The target was a chemotaxis protein of the MotB family from Leptospira interrogans.

Target sequence: MGNYPGNLIIIEGHTDNVPIRTKKFSDNWQLSGERALSVLHYFLESKILDPRNFSLAGYGEFQPIVSNDTPENRALNRRVDIVVVPR

Starting nanobody, numbered sequentially along the chain: EVQLVESGGGLVQPGGSLRLSCAASGFTFSLNQIAWFRQAPGKEREGVSGIIAILGRTYYADSVKGRFTISSDNAKNTVYLQMNSLRPEDTAVYYCARNGKIRLGPNFFYFFDYWGKGTLVTVSS

All structures and binding effects described here were predicted by computation, not measured.

## Variant 1

The edits were I54L in CDR2 and Y110M in CDR3. Binder Ile54 had rested against target Leu49, and Tyr110 against target Leu76. Predicted affinity rose relative to the starting design, and this variant became the running best. The new side chains kept the same partners, so a better hydrophobic fit was plausible, though neither edit could be credited alone.

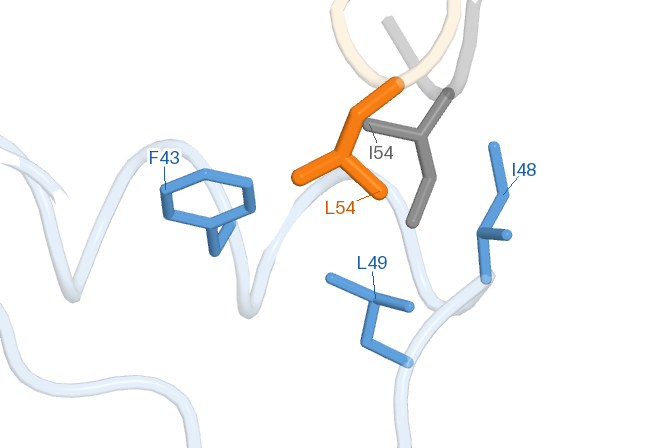
I54L beside target Phe43, Ile48 and Leu49, with the old side chain gray, the new one orange and target residues blue. These views use one predicted model apiece and draw its polar contacts as dashes; the text counts only contacts that most of the models share.

## Variant 2

D113E lengthened an acidic CDR3 side chain that had no stable contact with the target. The variant was predicted to outperform the running best and replaced it. Glu113 also stayed clear of the target, so the contacts did not explain the gain.

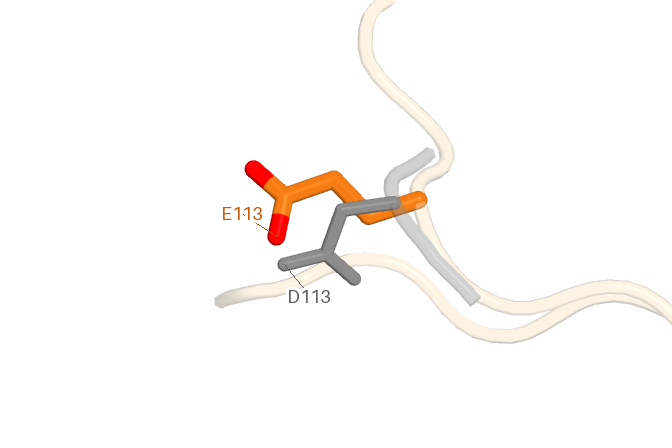
D113E, with no target residue near enough to draw.

## Variant 3

F29V in CDR1 and G100S in CDR3 changed residues that made no lasting target contact. The binder showed a gain in predicted affinity, and both edits were carried forward. Neither new residue engaged the target. An effect on loop shape was possible, but the contacts offered no explanation.

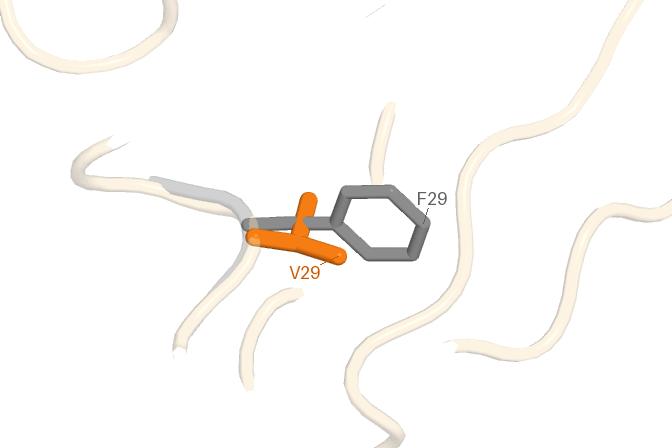
F29V, with no target residue within drawing range.

## Variant 4

This variant combined L55S, I102P and R103Y. Binder Leu55 had leaned on target Phe43, while Ile102 both packed against target Ile82 and shared a backbone hydrogen bond with it. Binder Arg103 had touched target Ile65 and formed a salt bridge with Asp81, close to the like-charged Arg79.

The edits appeared to hurt predicted binding badly and were dropped. The binder could not be placed reliably, leaving only chemical inference: proline lacks the amide hydrogen used in strand pairing, serine offers little hydrophobic surface, and tyrosine has no positive charge.

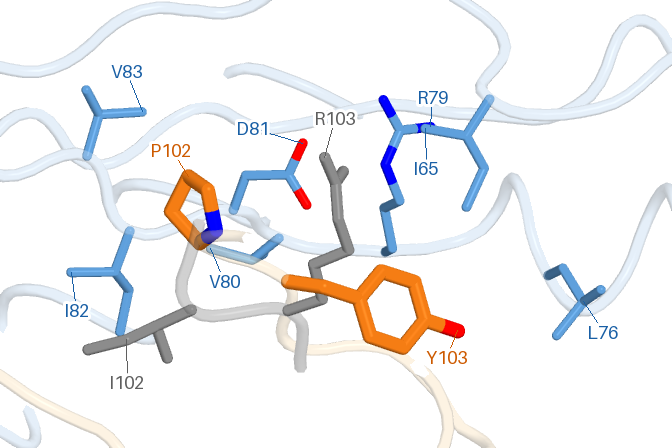
R103Y and I102P with target Ile65, Arg79, Asp81 and Ile82.

## Variant 5

The edits were L31M, K101L and N107L. Binder Leu31 had packed against target Val84, and Asn107 had grazed target Leu76. Binder Lys101 had formed a salt bridge with target Glu12 while lying across Asp81 and Val83. Together the edits severely hindered modelled binding and were not kept.

Met31 added target Asn7, Leu107 packed against target Ile65, Leu76 and Arg79, and binder Arg57 gained a hydrogen bond to target Tyr42. However, Leu101 could not pair with Glu12, binder Arg103 lost packing, and binder Leu104 lost its backbone bond to target Val80. These losses probably outweighed the added contacts.

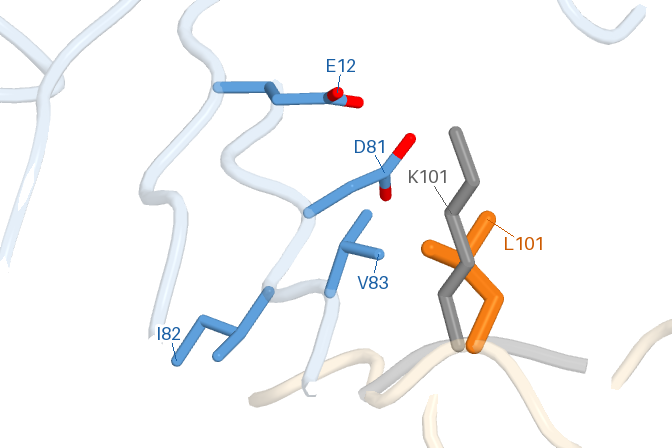
K101L with target Glu12, Asp81 and Val83.

## Variant 6

L31I, L55V and I102M exchanged hydrophobic residues that had contacted target Val84, Phe43 and Ile82, respectively. The prediction made this set a loser by a wide margin, and the running best stood.

Each replacement kept its partner, and Met102 kept the backbone bond. Elsewhere, binder Arg103 lost target Ile65 and binder Pro106 lost target Ala75. The contacts explained little of so large a drop, but suggested that side-chain shape mattered as well as hydrophobicity.

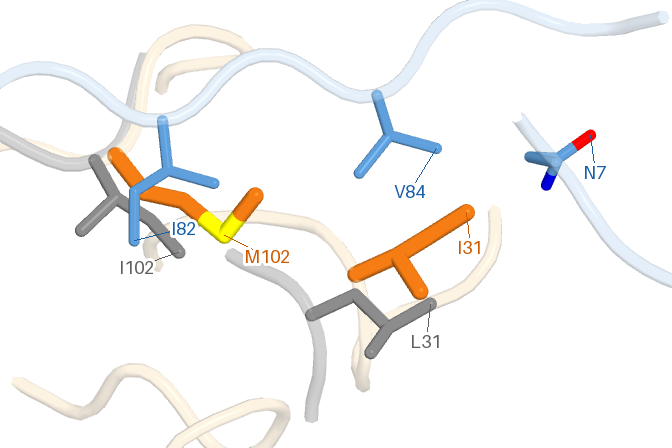
I102M and L31I with target Asn7, Ile82 and Val84.

## Variant 7

L31Q and P106Y replaced the binder leucine on target Val84 and the proline on target Ala75 and Leu76. Predicted affinity fell relative to the running best, so neither edit was retained.

Gln31 stayed on Val84 and hydrogen-bonded to target Asn7. Tyr106 packed against target Ile65, Leu76 and Arg79, with hydrogen bonds to Arg79 and the Leu76 backbone. This richer network did not account for the decline, although fitting a bulky ring into the loop may have carried a cost.

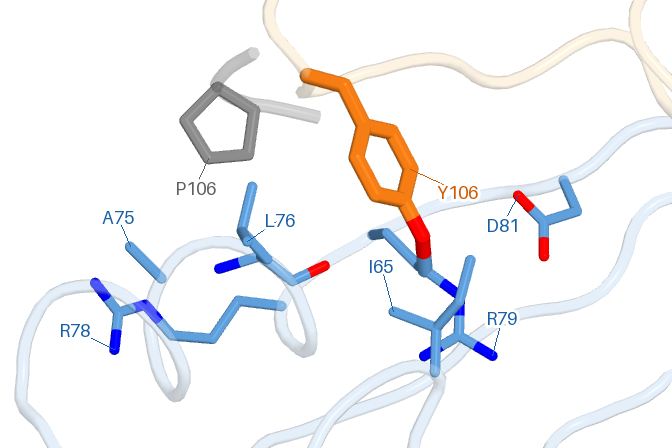
P106Y with target Ile65, Ala75, Leu76 and Arg79.

## Variant 8

R103S and L104I changed neighbors in CDR3. Arg103 had contacted target Ile65 and paired with Asp81. Leu104 had nestled among target Val39, Val80 and Ile82, with a backbone hydrogen bond to Val80. The variant was predicted to underperform the running best by far and was set aside.

Ser103 hydrogen-bonded to Asp81 but did not reach Ile65. Ile104 kept the backbone bond but stopped packing against Val80, and binder Pro106 lost target Leu76. The shorter serine and the differently branched isoleucine probably fitted this surface less well.

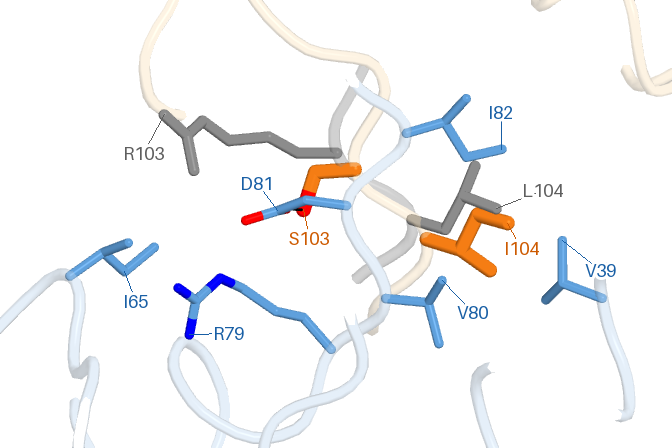
L104I and R103S with target Val39, Ile65, Val80, Asp81 and Ile82.

## Variant 9

The edits were L31F, L55F, I102L and G105L. The first three binder positions had contacted target Val84, Phe43 and Ile82, while Gly105 had no regular partner. The binder showed a large loss of predicted affinity, and the edits were discarded.

Phe31 added target Asn7 and Leu102 kept its hold on Ile82, but Phe55 lost Phe43 and Leu105 only brushed target Leu76. Binder Leu104 lost its backbone bond to target Val80, and binder Pro106 left target Ala75 and Leu76. The added bulk may have unseated CDR3.

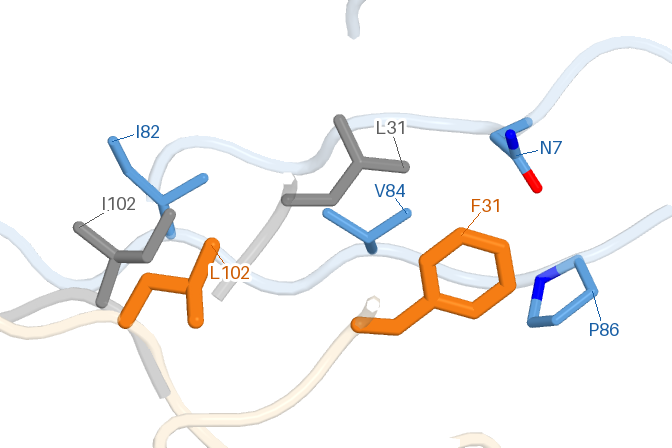
I102L and L31F with target Asn7, Ile82, Val84 and Pro86.

## Variant 10

This variant carried L55F, I102Y, L104P and G105S. Binder Leu55 had touched target Phe43, Ile102 and Leu104 had backbone bonds to target Ile82 and Val80, and Gly105 had no consistent contact. The set appeared very damaging to predicted binding and went no further.

Phe55 spread across target Ile9, Phe43, Leu49 and Ile82, and binder Leu31 and Leu54 gained contacts. Tyr102 held Ile82, and Ser105 found no partner. Pro104, however, lost the backbone bond and nearly all its packing, while binder Arg103 and Pro106 also lost contacts. Extra packing elsewhere apparently could not replace the grip of CDR3.

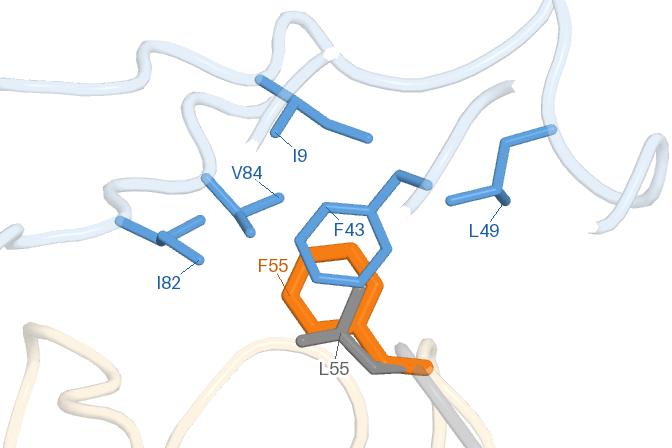
L55F with target Ile9, Phe43, Leu49 and Ile82, the old binder overlaid on the new pose.

## Variant 11

The edits were L31N, P106S, M110G and F111P. Binder Leu31 had rested on target Val84, Pro106 on Ala75 and Leu76, Met110 on Leu76, and Phe111 on Ile65 and Val66. The combination helped modelled binding and became the running best.

Asn31 kept Val84, while Ser106 and Gly110 only skimmed the target. Pro111 packed against target Ile65 and Leu76, and binder Asn107 settled onto Leu76. Smaller residues may have let the loop sit more comfortably. Binder Arg103 lost its packing and salt bridge with target Asp81, so that pairing appeared dispensable.

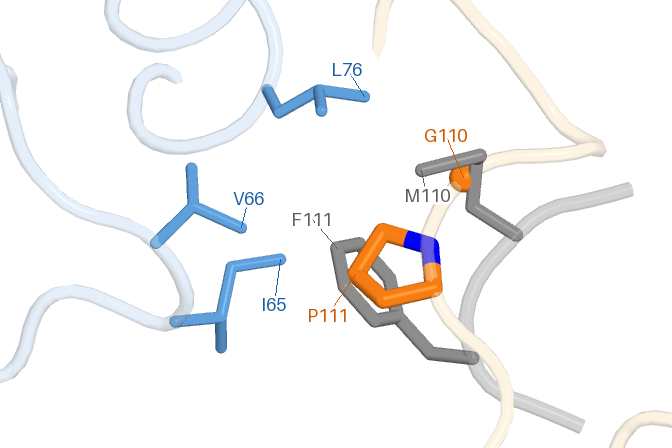
F111P and M110G with target Ile65, Val66 and Leu76.

## Variant 12

This variant combined N31L, L54V, S100D and L104F. Binder Asn31 had touched target Val84, Leu54 had touched Leu49, and Leu104 had packed on Ile82 while backbone-bonded to Val80. Ser100 had no steady partner. By prediction the set was a heavy loser, and it was dropped.

Leu31 added target Pro86, and Phe104 added target Phe43 while keeping its backbone bond. Val54 made only glancing contacts, Asp100 made no stable ones, and binder Asn107 lost target Leu76. Valine was perhaps too short and phenylalanine too bulky, but their effects could not be separated.

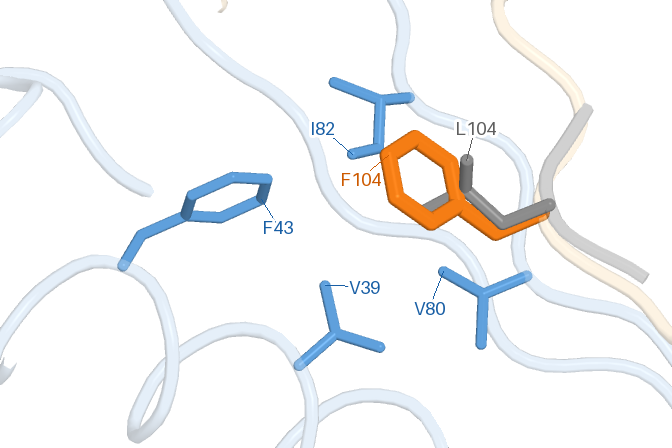
L104F with target Val39, Phe43, Val80 and Ile82.

## Variant 13

G105I was joined by two reversions, S106P and E113D. Binder Gly105 had grazed target Arg78 and Arg79, Ser106 had grazed Ala75, and Glu113 had no target contact. Predicted affinity fell, leaving the running best unchanged.

The pose shifted, and none of the new residues held the target. Binder Arg103 regained its salt bridge with target Asp81, and target Leu76 exchanged binder Pro111 for Phe109. A branched residue followed by proline may have restricted the loop unfavorably.

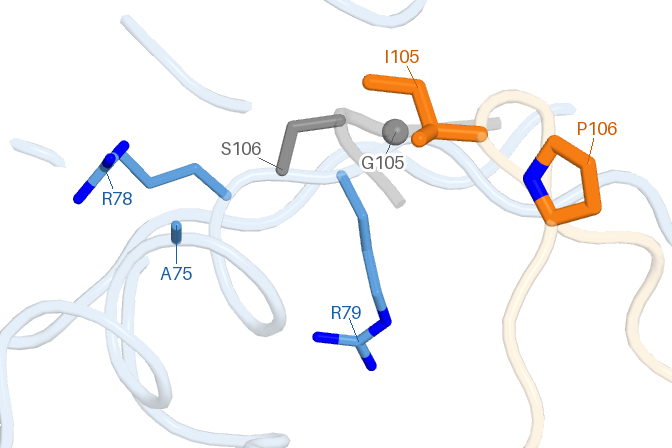
G105I and S106P with target Ala75, Arg78 and Arg79.

## Variant 14

The edits were L55N, R57I, S106L and P111M. Binder Leu55 had packed against target Phe43, and Pro111 against Ile65 and Leu76. Binder Arg57 and Ser106 had lightly touched target Tyr42 and Ala75. The variant was predicted to fall far short of the running best and was not kept.

Asn55 stayed on Phe43, Ile57 packed against Tyr42, Leu106 brushed target Arg78, and Met111 traded Ile65 for target Val66. Binder Leu104 regained target Val39 and Arg103 its salt bridge, without rescuing the result. A polar amide against Phe43 was one plausible liability.

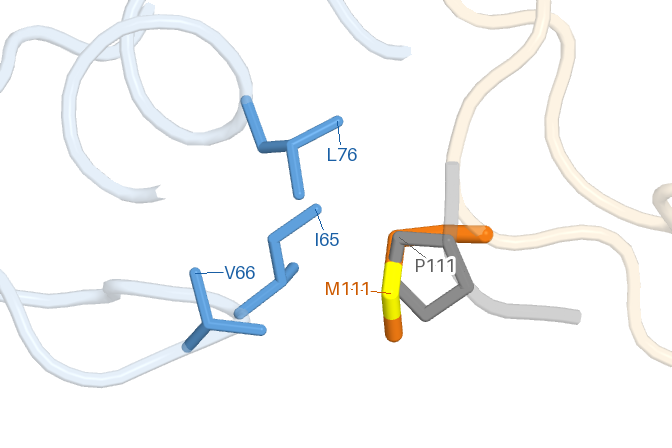
P111M with target Ile65, Val66 and Leu76.

## Variant 15

L54F enlarged the binder residue on target Leu49, and I102R replaced the one packed against and backbone-bonded to target Ile82. The binder showed a steep loss of predicted affinity, and both edits were rejected. No dependable pose emerged. A charge beside hydrophobic Ile82 was a likely problem, though crowding by Phe54 could have contributed.

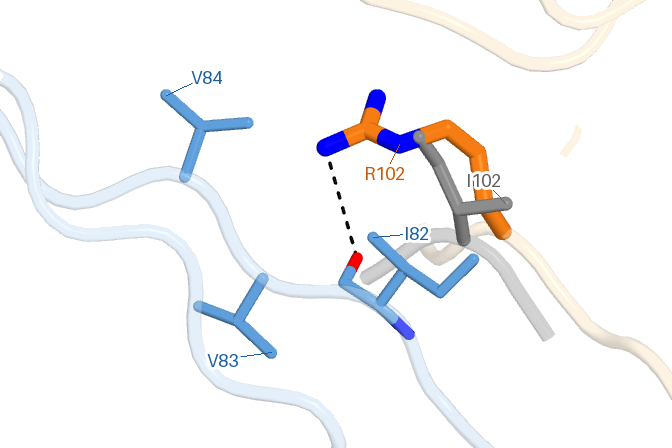
I102R with target Ile82, Val83 and Val84.

## Variant 16

This variant carried R57T, G105S and F108P. Binder Arg57 had brushed target Tyr42, Gly105 had brushed Arg78 and Arg79, and Phe108 had no lasting contact. The edits appeared to help predicted binding and formed the new running best.

Thr57 and Pro108 stayed off the target, while Ser105 lightly touched target Ala75, Leu76, Arg78 and Arg79. Such faint contacts hardly explained the gain, and proline may have steadied the loop. G105S had also appeared in variant 10, where the accompanying edits probably dominated.

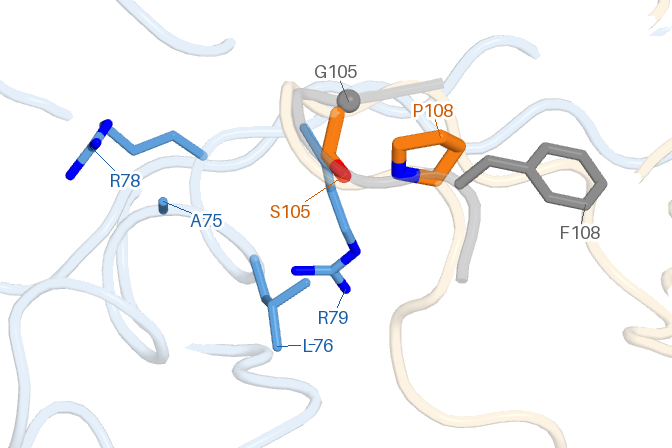
G105S and F108P with target Ala75, Leu76, Arg78 and Arg79.

## Variant 17

K101H and L104F changed the binder lysine paired with target Glu12 and the leucine held against target Val80 and Ile82. The pair strongly hindered modelled binding and was dropped.

His101 still lay across target Asp81 and Val83 but lost the salt bridge, while Phe104 preserved the leucine's contacts. Binder Arg103 paired with Asp81 again and Ser105 packed against target Leu76. As in variant 5, losing Glu12 was a likely cause, since histidine is shorter than lysine and mostly uncharged. Phe104 remained a suspect too, given variant 12.

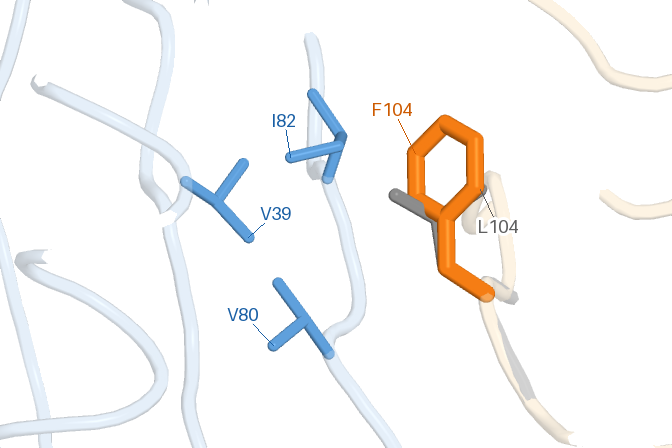
L104F with target Val39, Val80 and Ile82.

## Variant 18

The edits were N31D, R103A, S105T and N107F. Binder Asn31 had contacted target Val84, Arg103 had lain against Ile65 near Arg79, Ser105 had skimmed Ala75, Leu76, Arg78 and Arg79, and Asn107 had packed on Leu76. The prediction marked this set a major loser, and the running best stood.

The binder had no trustworthy pose, so the cause remained uncertain. Candidates included the lost arginine packing, a charge beside Val84 and added bulk near Leu76.

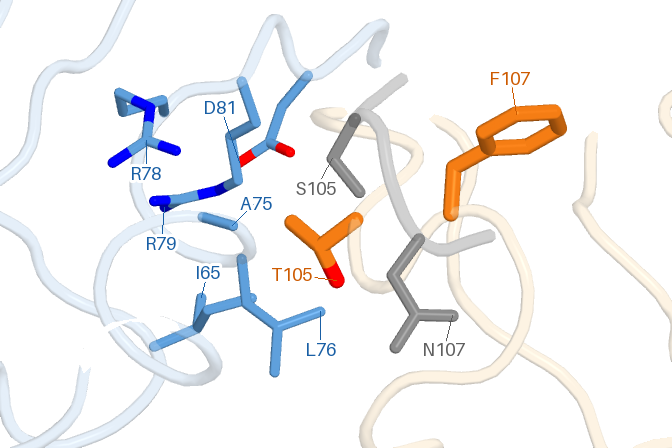
N107F and S105T with target Ile65, Ala75, Leu76 and Arg79, the variant overlaid on the earlier design's pose.

## The final design

Variant 16 was the best overall, with a confidently modelled interface and far better predicted binding than the start. Its net edits were F29V, L31N, I54L, R57T, G100S, G105S, P106S, F108P, Y110G, F111P and D113E.

Final sequence: EVQLVESGGGLVQPGGSLRLSCAASGFTVSNNQIAWFRQAPGKEREGVSGIIALLGTTYYADSVKGRFTISSDNAKNTVYLQMNSLRPEDTAVYYCARNSKIRLSSNPFGPFEYWGKGTLVTVSS

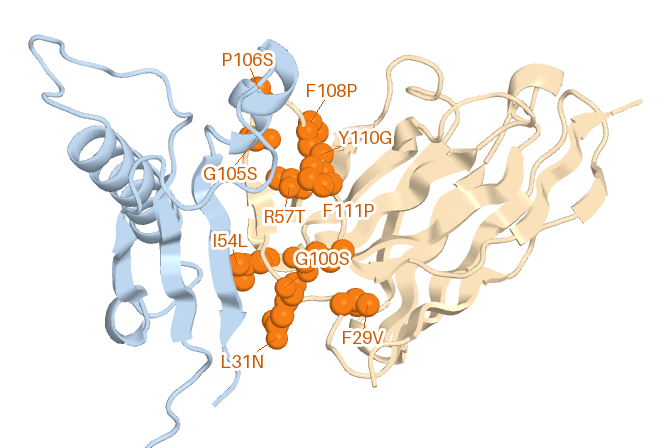
The final complex, with the target pale blue, the binder pale orange and side chains differing from the start as orange spheres.

## What this target wants

The predictions favored a CDR3 paired with the target strand from Val80 to Val83. Binder Ile102 and Leu104 supplied backbone bonds and aliphatic packing, Lys101 a long, positive side chain for target Glu12, and Arg103 reach to target Ile65, with its Asp81 salt bridge optional. In CDR2, leucines at 54 and 55 suited target Leu49 and Phe43. Every variant that changed binder position 55 or any of 101 to 104 fared far worse, although each carried several edits.

Around this core, the predictions favored compact binder residues: Asn31 on target Val84, Asn107 on Leu76, Pro111 on Ile65 and Val66, serines at 105 and 106, and glycine at 110. Positions with no steady contact, including 29, 100, 108 and 113, also changed in improved variants.

The predictions argued against proline or charge at 102 and, for proline, at 104, against a neutral residue at 101 or a polar one at 55, and against bulky side chains from 105 to 107. Added contacts alone were a poor guide, as the modelled gains all came with the core side chains at 55 and 101 to 104 intact.